# Mutating an antibody Fv against a Bacillota helix-turn-helix protein

A helical tyrosine, with two lysines and an arginine close behind it in sequence, distinguished the site studied here on a helix-turn-helix protein from Bacillota. The binder was an antibody Fv, with its heavy chain (HC) and light chain (LC) each numbered sequentially. All structures and outcomes were computed, and none was confirmed by experiment.

Target sequence: MNRIDVIRLKKGLSYGFIAKEAGLTPAYICYLAKGKRTNPSLEAMQKISSALGERVERVFKLNEEREVS

Starting design: VH: EVQLVQSGAEVKKPGASVKVSCKASGYTFTDLFMHWVRQAPGQGLEWIGYIDPDDGDTTYARKFQGRVTMTADTSTSTVYMELSSLRSEDTAVYYCARDLKNERFAFAYWGQGTLVTVSS VL: DVQVTQSPSSLSASVGDRVTITCRSSQSLLTIDGINQLSWYLHKPGKAPQLLIYEASKRASGVPDRFSGSGSGTDFTLTISSLQPEDFATYYCQQTFDWPFTFGQGTKVEIK

Structure prediction before any mutation:
């Protein structure tokens, strides 16, 4: 699960702002943040993370552990 | 098979409200947004807004903010659109629509439409 | 708001004709992923709109190959290579780049 909503709400950023900065659409950012779309491109992840002011690995858990046993 | 079945035609007086339903089947109801679009007689298509059935989040076109409310009932897989303070120019066919699952915001599935007539 | 404008507003054509409809956007609809957020619909009275083309050039399932879409950025075209009797309808482009999503004013294709 990505951290788009966690980070953007903490920083007061709208989906529209993120989309404009990333060259994407507000609807896509919304769908991605809610987990309704998956597998964003590397460029999309980089642009979204830049718009949030965070490193990609803090926004997108590319090697997220499935469980902690 | 994806199906969107809407409630029947309505006749309303100016100042009243109307609530149109859209029952979805053939897919996981909470996976995708439901959109509403209308067409007034002799006019083009007009997007009203959407609801995320999963959490009730909505976005409305500015023209309709303050008069439209969309809700979802996950137990019946049904979305509702309520339009208040009706005027004669709200006479239109109202459609619910869903996008393609693997495509970005193309409305591939539509309800049959609900005619709302507002007359004095 | 992003505006899309169609041309022409109406046209008369005969069965077998090649028909071209244009859609012009007030801003680019192209994302960084190279995807144009532009769709085309066919609409007949008494029926729901039918998706023809999405992402500017991709044909929806079940849509005949006489329908094609092209263009990028701000200028888009729907082409019907050989008009059939069932193609007399009103056609709409729609942008889905930004909220509110907006449709063109429509192009009515009438039998000559």
């Amino acid at each position: 699960m990505n951290r788009i909503d966690v980070i953007r709400l903490k920083k007061g950023l709208s989906y529209g702002f993120i989309a404009k900065e990333a060259g994407l659409t507000p609807a896509y950012i919304c769908y991605l943040a809610k987990g309704k779309r998956t597998n964003p491109s590397l460029e999309a992840m980089q642009k979204i993370s830049s718009a949030l002011g965070e490193r990609v690995e803090r926004v997108f858990k590319l090697n997220e552990e499935r469980e902690v046993s | 098979e994806v199906q969107l079945v809407q409630s029947g035609a309505e006749v309303k007086k100016p100042g009243a409200s109307v609530k149109v339903s859209c029952k979805a089947s053939g897919y996981t109801f909470t996976d995708l947004f439901m959109h509403w679009v209308r067409q007034a007689p002799g006019q083009g298509l007009e997007w009203i807004g959407y609801i995320d059935p999963d959490d009730g989040d909505t976005t409305y076109a500015r023209k309709f903010q303050g008069r439209v409310t969309m809700t979802a009932d996950t137990s019946t897989s049904t979305v509702y659109m309520e339009l208040s303070s009706l005027r004669s120019e709200d006479t239109a066919v109202y459609y619910c629509a869903r996008d393609l699952k693997n495509e970005r915001f193309a409305f591939a599935y539509w309800g049959q439409g609900t005619l709302v007539t507002v007359s004095s | 708001d992003v505006q899309v404008t169609q041309s022409p507003s109406s046209l008369s054509a005969s069965v077998g004709d090649r028909v071209t409809i244009t859609c012009r956007s007030s801003q680019s609809l192209l994302t960084i992923d190279g995807i144009n957020q532009l769709s085309w619909y066919l609409h007949k009275p008494g029926k729901a709109p039918q998706l023809l083309i999405y992402e500017a050039s991709k044909r929806a399932s079940g849509v005949p190959d006489r329908f094609s879409g092209s263009g990028s950025g701000t200028d888009f075209t729907l082409t019907i290579s050989s008009l059939q009797p069932e193609d007399f309808a009103t056609y709409y482009c729609q942008q889905t780049f930004d909220w509110p999503f907006t449709f063109g004013q429509g192009t009515k294709v009438e039998i000559k």

Binder residues carry a chain label, and unlabelled residues belong to the target. Initially, HC Leu32, HC Phe33, HC Asp99 and HC Phe105 surrounded Tyr31, while aspartates in CDR-H2 paired with Lys34 and Lys36. The light chain covered Gly23 to Ala27. Each trial mutated the baseline, meaning the best design so far, and was compared with it.

## Trial 1: HC F33L + N102P

The HC F33L + N102P variant was predicted to bind better and became the baseline. HC Leu33 gave up the phenylalanine's packing against Lys34 and Lys36 but kept its contacts with Cys30 and Tyr31, including the backbone hydrogen bond to the tyrosine. HC Pro102 settled against Tyr31, whereas the asparagine had lacked a steady partner. Either mutation could have contributed.

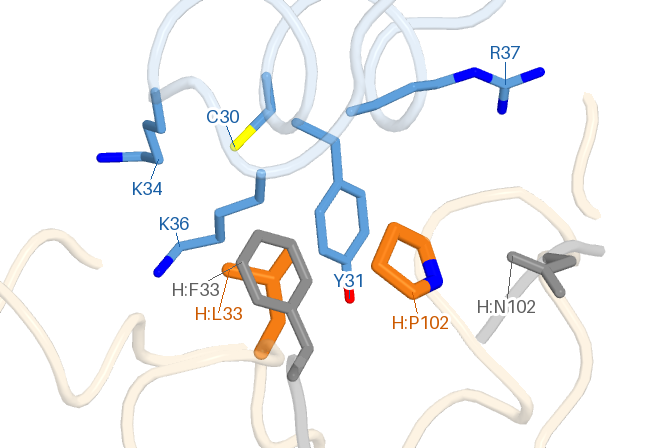
HC F33L + N102P near Cys30, Tyr31, Lys34 and Lys36, with old side chains gray, new ones orange and target residues blue. Only one of the repeated predictions is pictured each time, with dashes for its possible hydrogen bonds; the text counts only contacts that most of the models share.

## Trial 2: LC F97Y + W99F

With LC F97Y + W99F, predicted binding went down. LC Trp99 had rested against Tyr15, Pro26 and Ala27, but the smaller phenylalanine only grazed Pro26, and LC Tyr97 remained peripheral. HC Leu33 also lost its packing with Cys30, and HC Asp54 its salt bridge to Lys36.

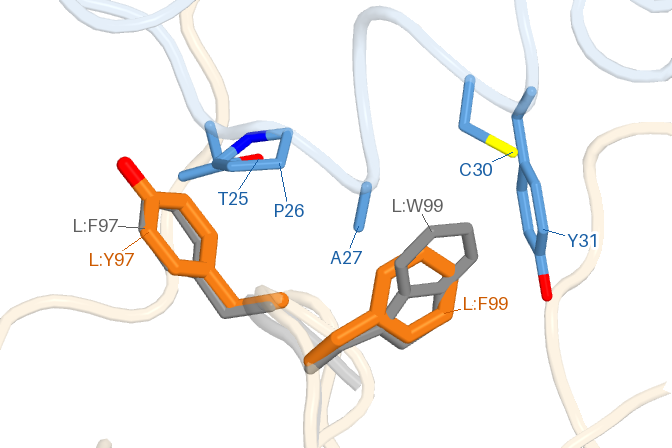
LC F97Y + W99F near Thr25, Pro26 and Ala27, with the old binder superimposed on the new pose.

## Trial 3: HC P102E

By the model's reckoning, HC P102E gave a weaker binder. The glutamate brushed Arg37 without forming a salt bridge, and the proline's contact with Tyr31 disappeared. Proline rings often sit favorably against aromatic faces, which may explain the preference.

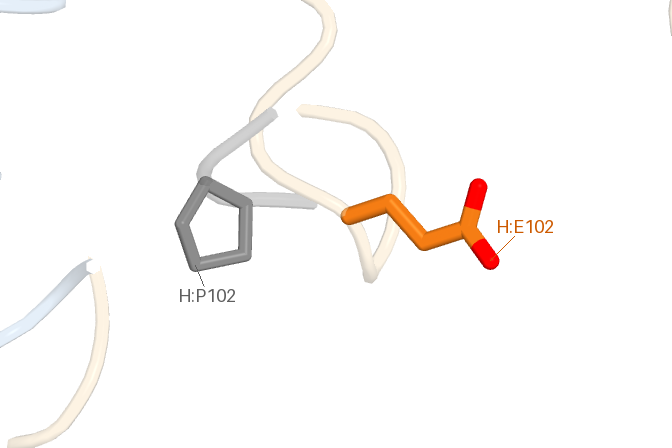
HC P102E, with the old binder superimposed on the new pose.

## Trial 4: HC F105T

On evaluation, HC F105T greatly helped predicted binding and was carried forward. The phenylalanine had lain against Ala27, Tyr28 and Tyr31, while threonine scarcely reached Ala27. HC Asp54 gained packing with Lys36, and LC Trp99 lost it with Ala27. These contacts did not explain so large a gain, although the ring may have crowded the helix.

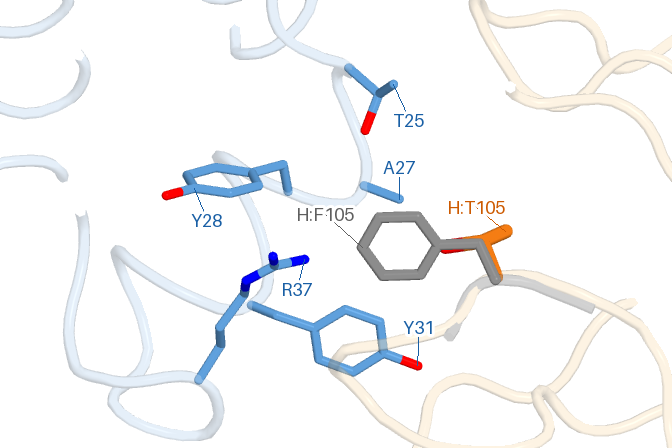
HC F105T beside Ala27, Tyr28 and Tyr31.

## Trial 5: HC D57E + T105F

The computed outcome for HC D57E + T105F was strongly negative. HC Glu57 preserved the salt bridge to Lys34, and HC Phe105 recovered its former contacts. Given the preceding trial, the returning ring was the likely cause, though the glutamate was not tested alone.

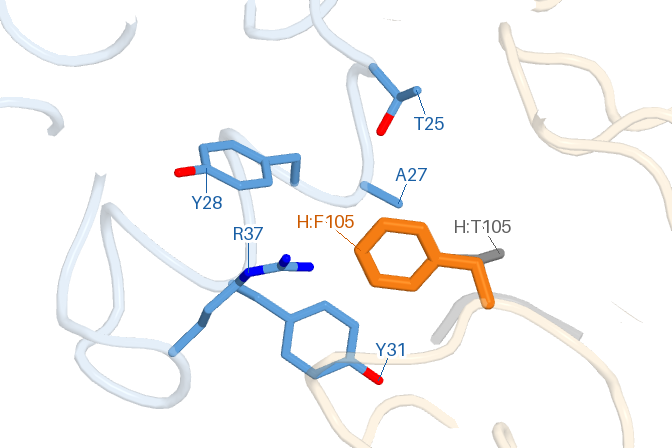
HC T105F beside Ala27, Tyr28 and Tyr31.

## Trial 6: LC W99V

Relative to the baseline, LC W99V was expected to bind far worse. Valine kept the contact with Pro26 but lost Tyr15, and HC Leu33 no longer leaned on Cys30. The broad indole apparently spanned a surface that a short, branched side chain could not.

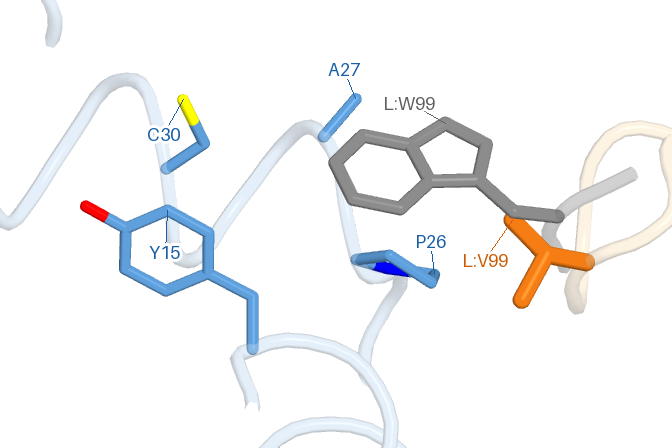
LC W99V near Tyr15, Pro26 and Ala27.

## Trial 7: HC L32E

The HC L32E variant was a worse binder in the prediction. Both side chains met Tyr31 only lightly, and glutamate approached Lys36 without pairing with it. HC Glu103 gained a backbone hydrogen bond to Arg37, but HC Asp54 lost its packing with Lys36. An unpaired charge may have been costly.

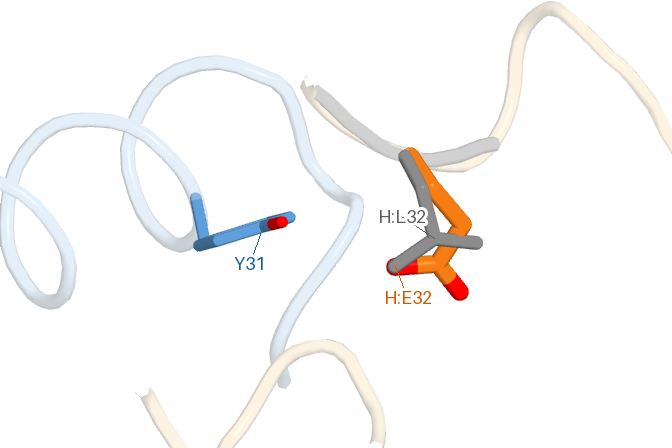
HC L32E beside Tyr31.

## Trial 8: HC D52E + LC D98I

Modelled binding fell with HC D52E + LC D98I. HC Glu52 still lay against Lys34 but lost the salt bridges to both lysines, suggesting that the extra methylene misplaced its carboxylate. Among other shifts, HC Asp55 neared the like-charged Asp5 and HC Asp57 paired with Arg8. LC position 98 remained marginal.

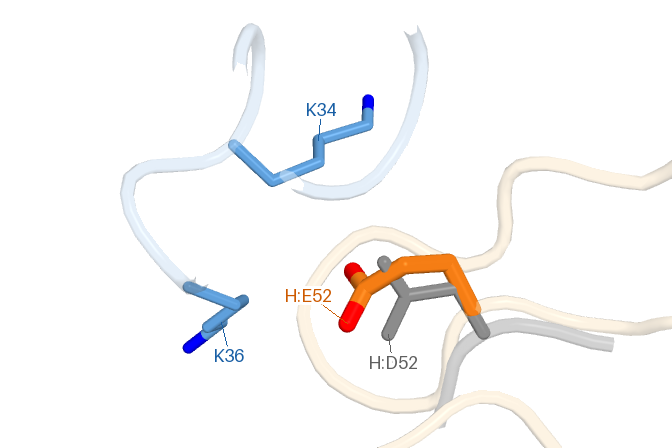
HC D52E beside Lys34 and Lys36.

## Trial 9: HC D57Y + LC D98P

The model judged HC D57Y + LC D98P a much weaker binder. HC Tyr57 exchanged the salt bridge to Lys34 for packing against Tyr15, while LC Pro98, like the aspartate, merely skimmed Pro26. The lost charge or a proline-constrained loop could have outweighed contacts gained elsewhere.

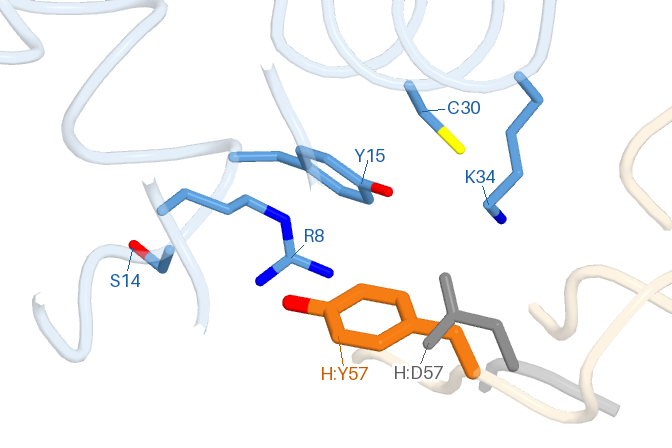
HC D57Y near Arg8, Tyr15 and Lys34.

## Trial 10: HC Y50A + D54E

When evaluated, HC Y50A + D54E neither helped nor hurt predicted binding, so the baseline stood. HC Glu54 retained both packing and charge pairing with Lys36. HC Ala50 shed only faint contacts with Tyr15 and Cys30, although HC Leu33 also lost its packing with Cys30.

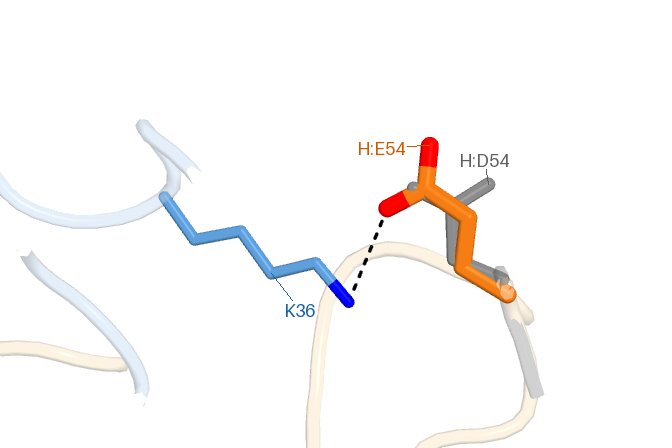
HC D54E beside Lys36.

## Trial 11: HC D57F + D99N

Computed against the baseline, HC D57F + D99N was strongly negative for binding. HC Asp57 had paired with Lys34, and HC Asp99 had hydrogen-bonded to Tyr31. The variant could not be placed reliably on the target, leaving its contacts and each mutation's share unknown.

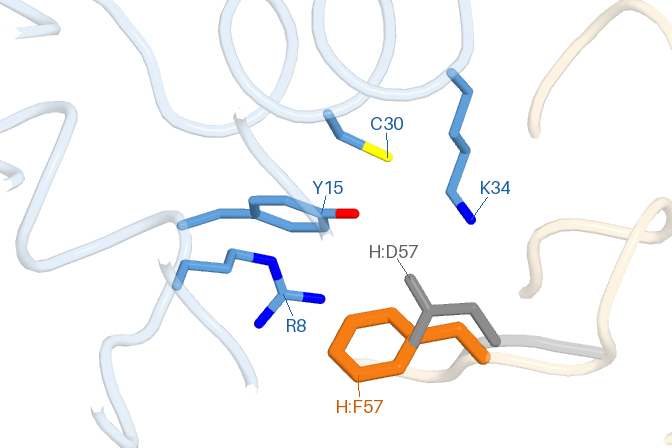
HC D57F near Arg8, Tyr15 and Lys34.

## Trial 12: LC F97S + W99Y

Compared with the baseline, LC F97S + W99Y was expected to bind worse. LC Ser97 kept the phenylalanine's glancing contacts, while LC Tyr99 held Pro26 but lost Tyr15. HC Pro102 also lost its packing with Lys36. A single aromatic ring again seemed an incomplete substitute for the indole.

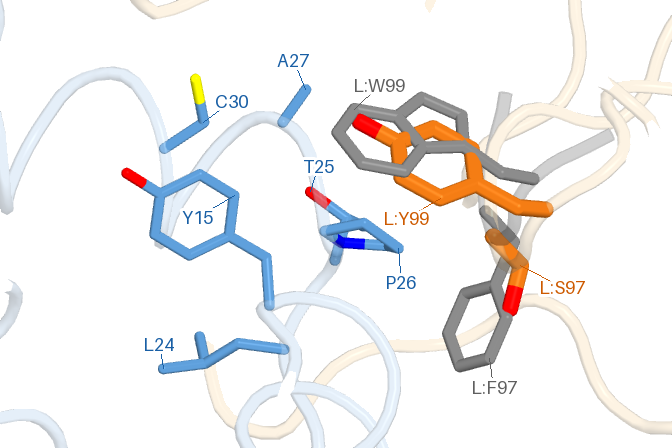
LC F97S + W99Y near Tyr15, Thr25 and Pro26.

## Trial 13: HC T105V + LC W99A

The HC T105V + LC W99A variant was predicted to be a poorer binder. HC Val105 fitted against Ala27 and Tyr31 more closely than threonine had, but LC Ala99 lost Tyr15 and hardly reached Pro26. The decline was consistent with the other tryptophan replacements, although valine's own effect was unresolved.

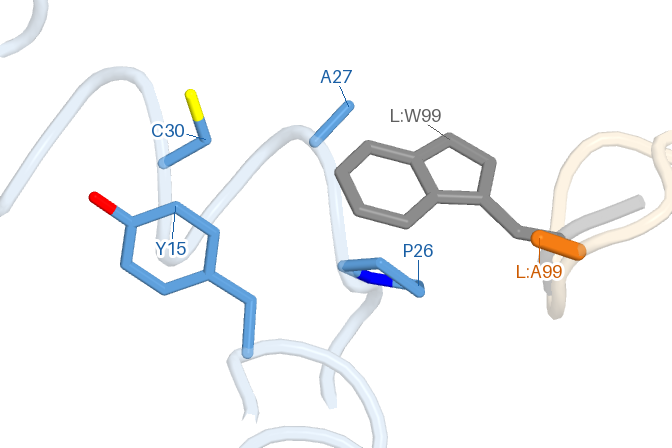
LC W99A near Tyr15, Pro26 and Ala27.

## Trial 14: HC L32V + LC D33S

Predicted binding dropped sharply with HC L32V + LC D33S. HC Val32 still grazed Tyr31, LC Ser33 lost light contacts with Tyr28 and Ser41, and HC Pro102 no longer rested against Lys36. Such modest changes did not account for the size of the drop.

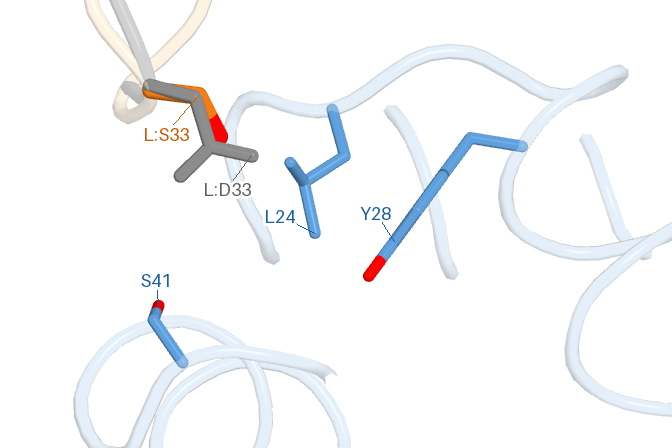
LC D33S near Leu24, Tyr28 and Ser41.

## Trial 15: LC D33N

In the model's estimate, LC D33N weakened binding. Asparagine kept the same loose contacts with Leu24, Tyr28 and Ser41, and CDR-H3 even gained backbone hydrogen bonds to Arg37. The contacts offered no explanation, but this and the serine variant suggested that the negative charge mattered.

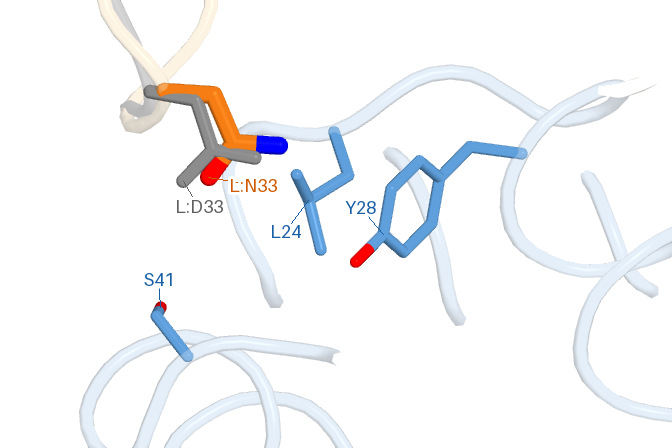
LC D33N near Leu24, Tyr28 and Ser41.

## Trial 16: LC I32E

Evaluation showed that LC I32E hurt modelled binding. The main-chain hydrogen bond with Gly23 survived, as did packing against Gly23 and Lys47, but that against Leu24 and Glu43 was lost. The new carboxylate lay near Glu43, probably adding repulsion to the loss of hydrophobic contact.

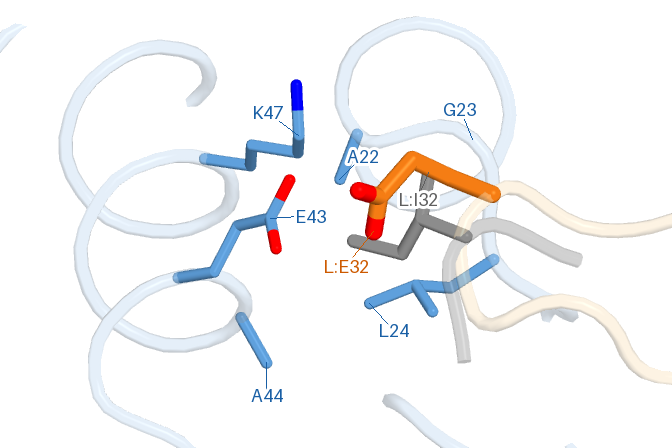
LC I32E among Gly23, Leu24, Glu43 and Lys47.

## Trial 17: LC F97W + F101Y

The computed outcome for LC F97W + F101Y was positive, and both mutations were kept. LC Trp97 skimmed Leu24, Thr25 and Pro26 as phenylalanine had, while LC Tyr101 made a faint new contact with Ala27. HC Thr105 now rested against Tyr31, so the benefit may have been indirect.

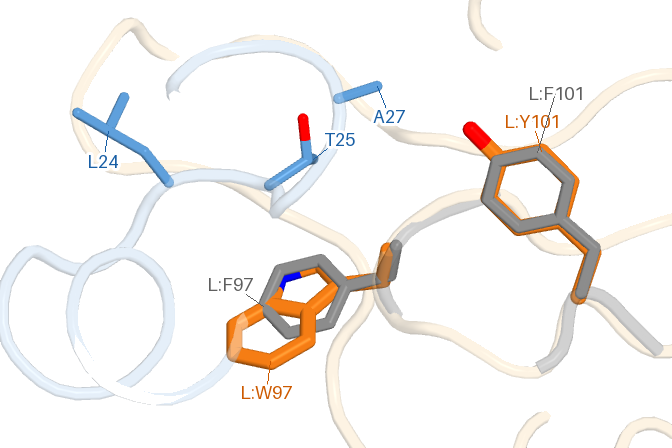
LC F97W + F101Y near Leu24, Thr25 and Ala27.

## HC F33L + N102P + F105T with LC F97W + F101Y

The best design overall combined these five mutations. It was predicted to bind far better than the starting design, and its interface was modelled with confidence.

Final design: VH: EVQLVQSGAEVKKPGASVKVSCKASGYTFTDLLMHWVRQAPGQGLEWIGYIDPDDGDTTYARKFQGRVTMTADTSTSTVYMELSSLRSEDTAVYYCARDLKPERTAFAYWGQGTLVTVSS VL: DVQVTQSPSSLSASVGDRVTITCRSSQSLLTIDGINQLSWYLHKPGKAPQLLIYEASKRASGVPDRFSGSGSGTDFTLTISSLQPEDFATYYCQQTWDWPYTFGQGTKVEIK

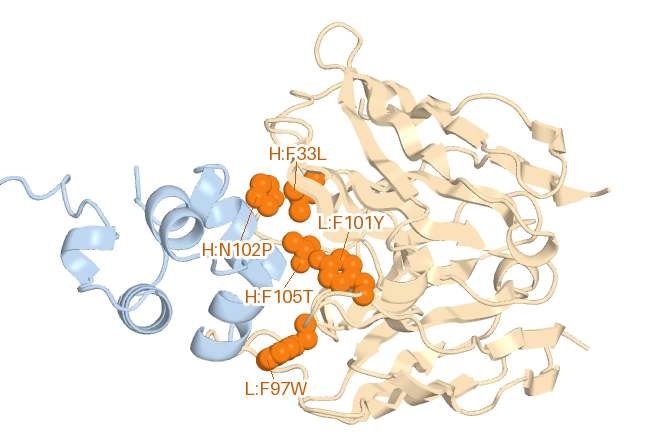
The final complex, with the target pale blue, the binder pale orange and side chains differing from the start as orange spheres.

Around Tyr31, the predictions favored compact side chains: HC Leu33, HC Pro102 and HC Thr105, alongside HC Leu32 and the hydrogen-bonding HC Asp99. They disfavored phenylalanine at HC 105 and glutamate at HC 32 or HC 102. Facing Lys34 and Lys36, they favored an acidic CDR-H2, with HC Asp52, HC Asp54 and HC Asp55 supplying the final salt bridges. Glutamate appeared tolerable at HC 54, whereas variants altering HC Asp52 or HC Asp57 fared worse, though all these changes came with a second mutation.

On the light chain, the predictions favored LC Trp99 across Tyr15 and Pro26, where every variant with a smaller residue lost ground. They also favored hydrophobic LC Ile32 over an acid beside Glu43, a retained charge at LC Asp33, and the larger aromatics LC Trp97 and LC Tyr101 as a pair.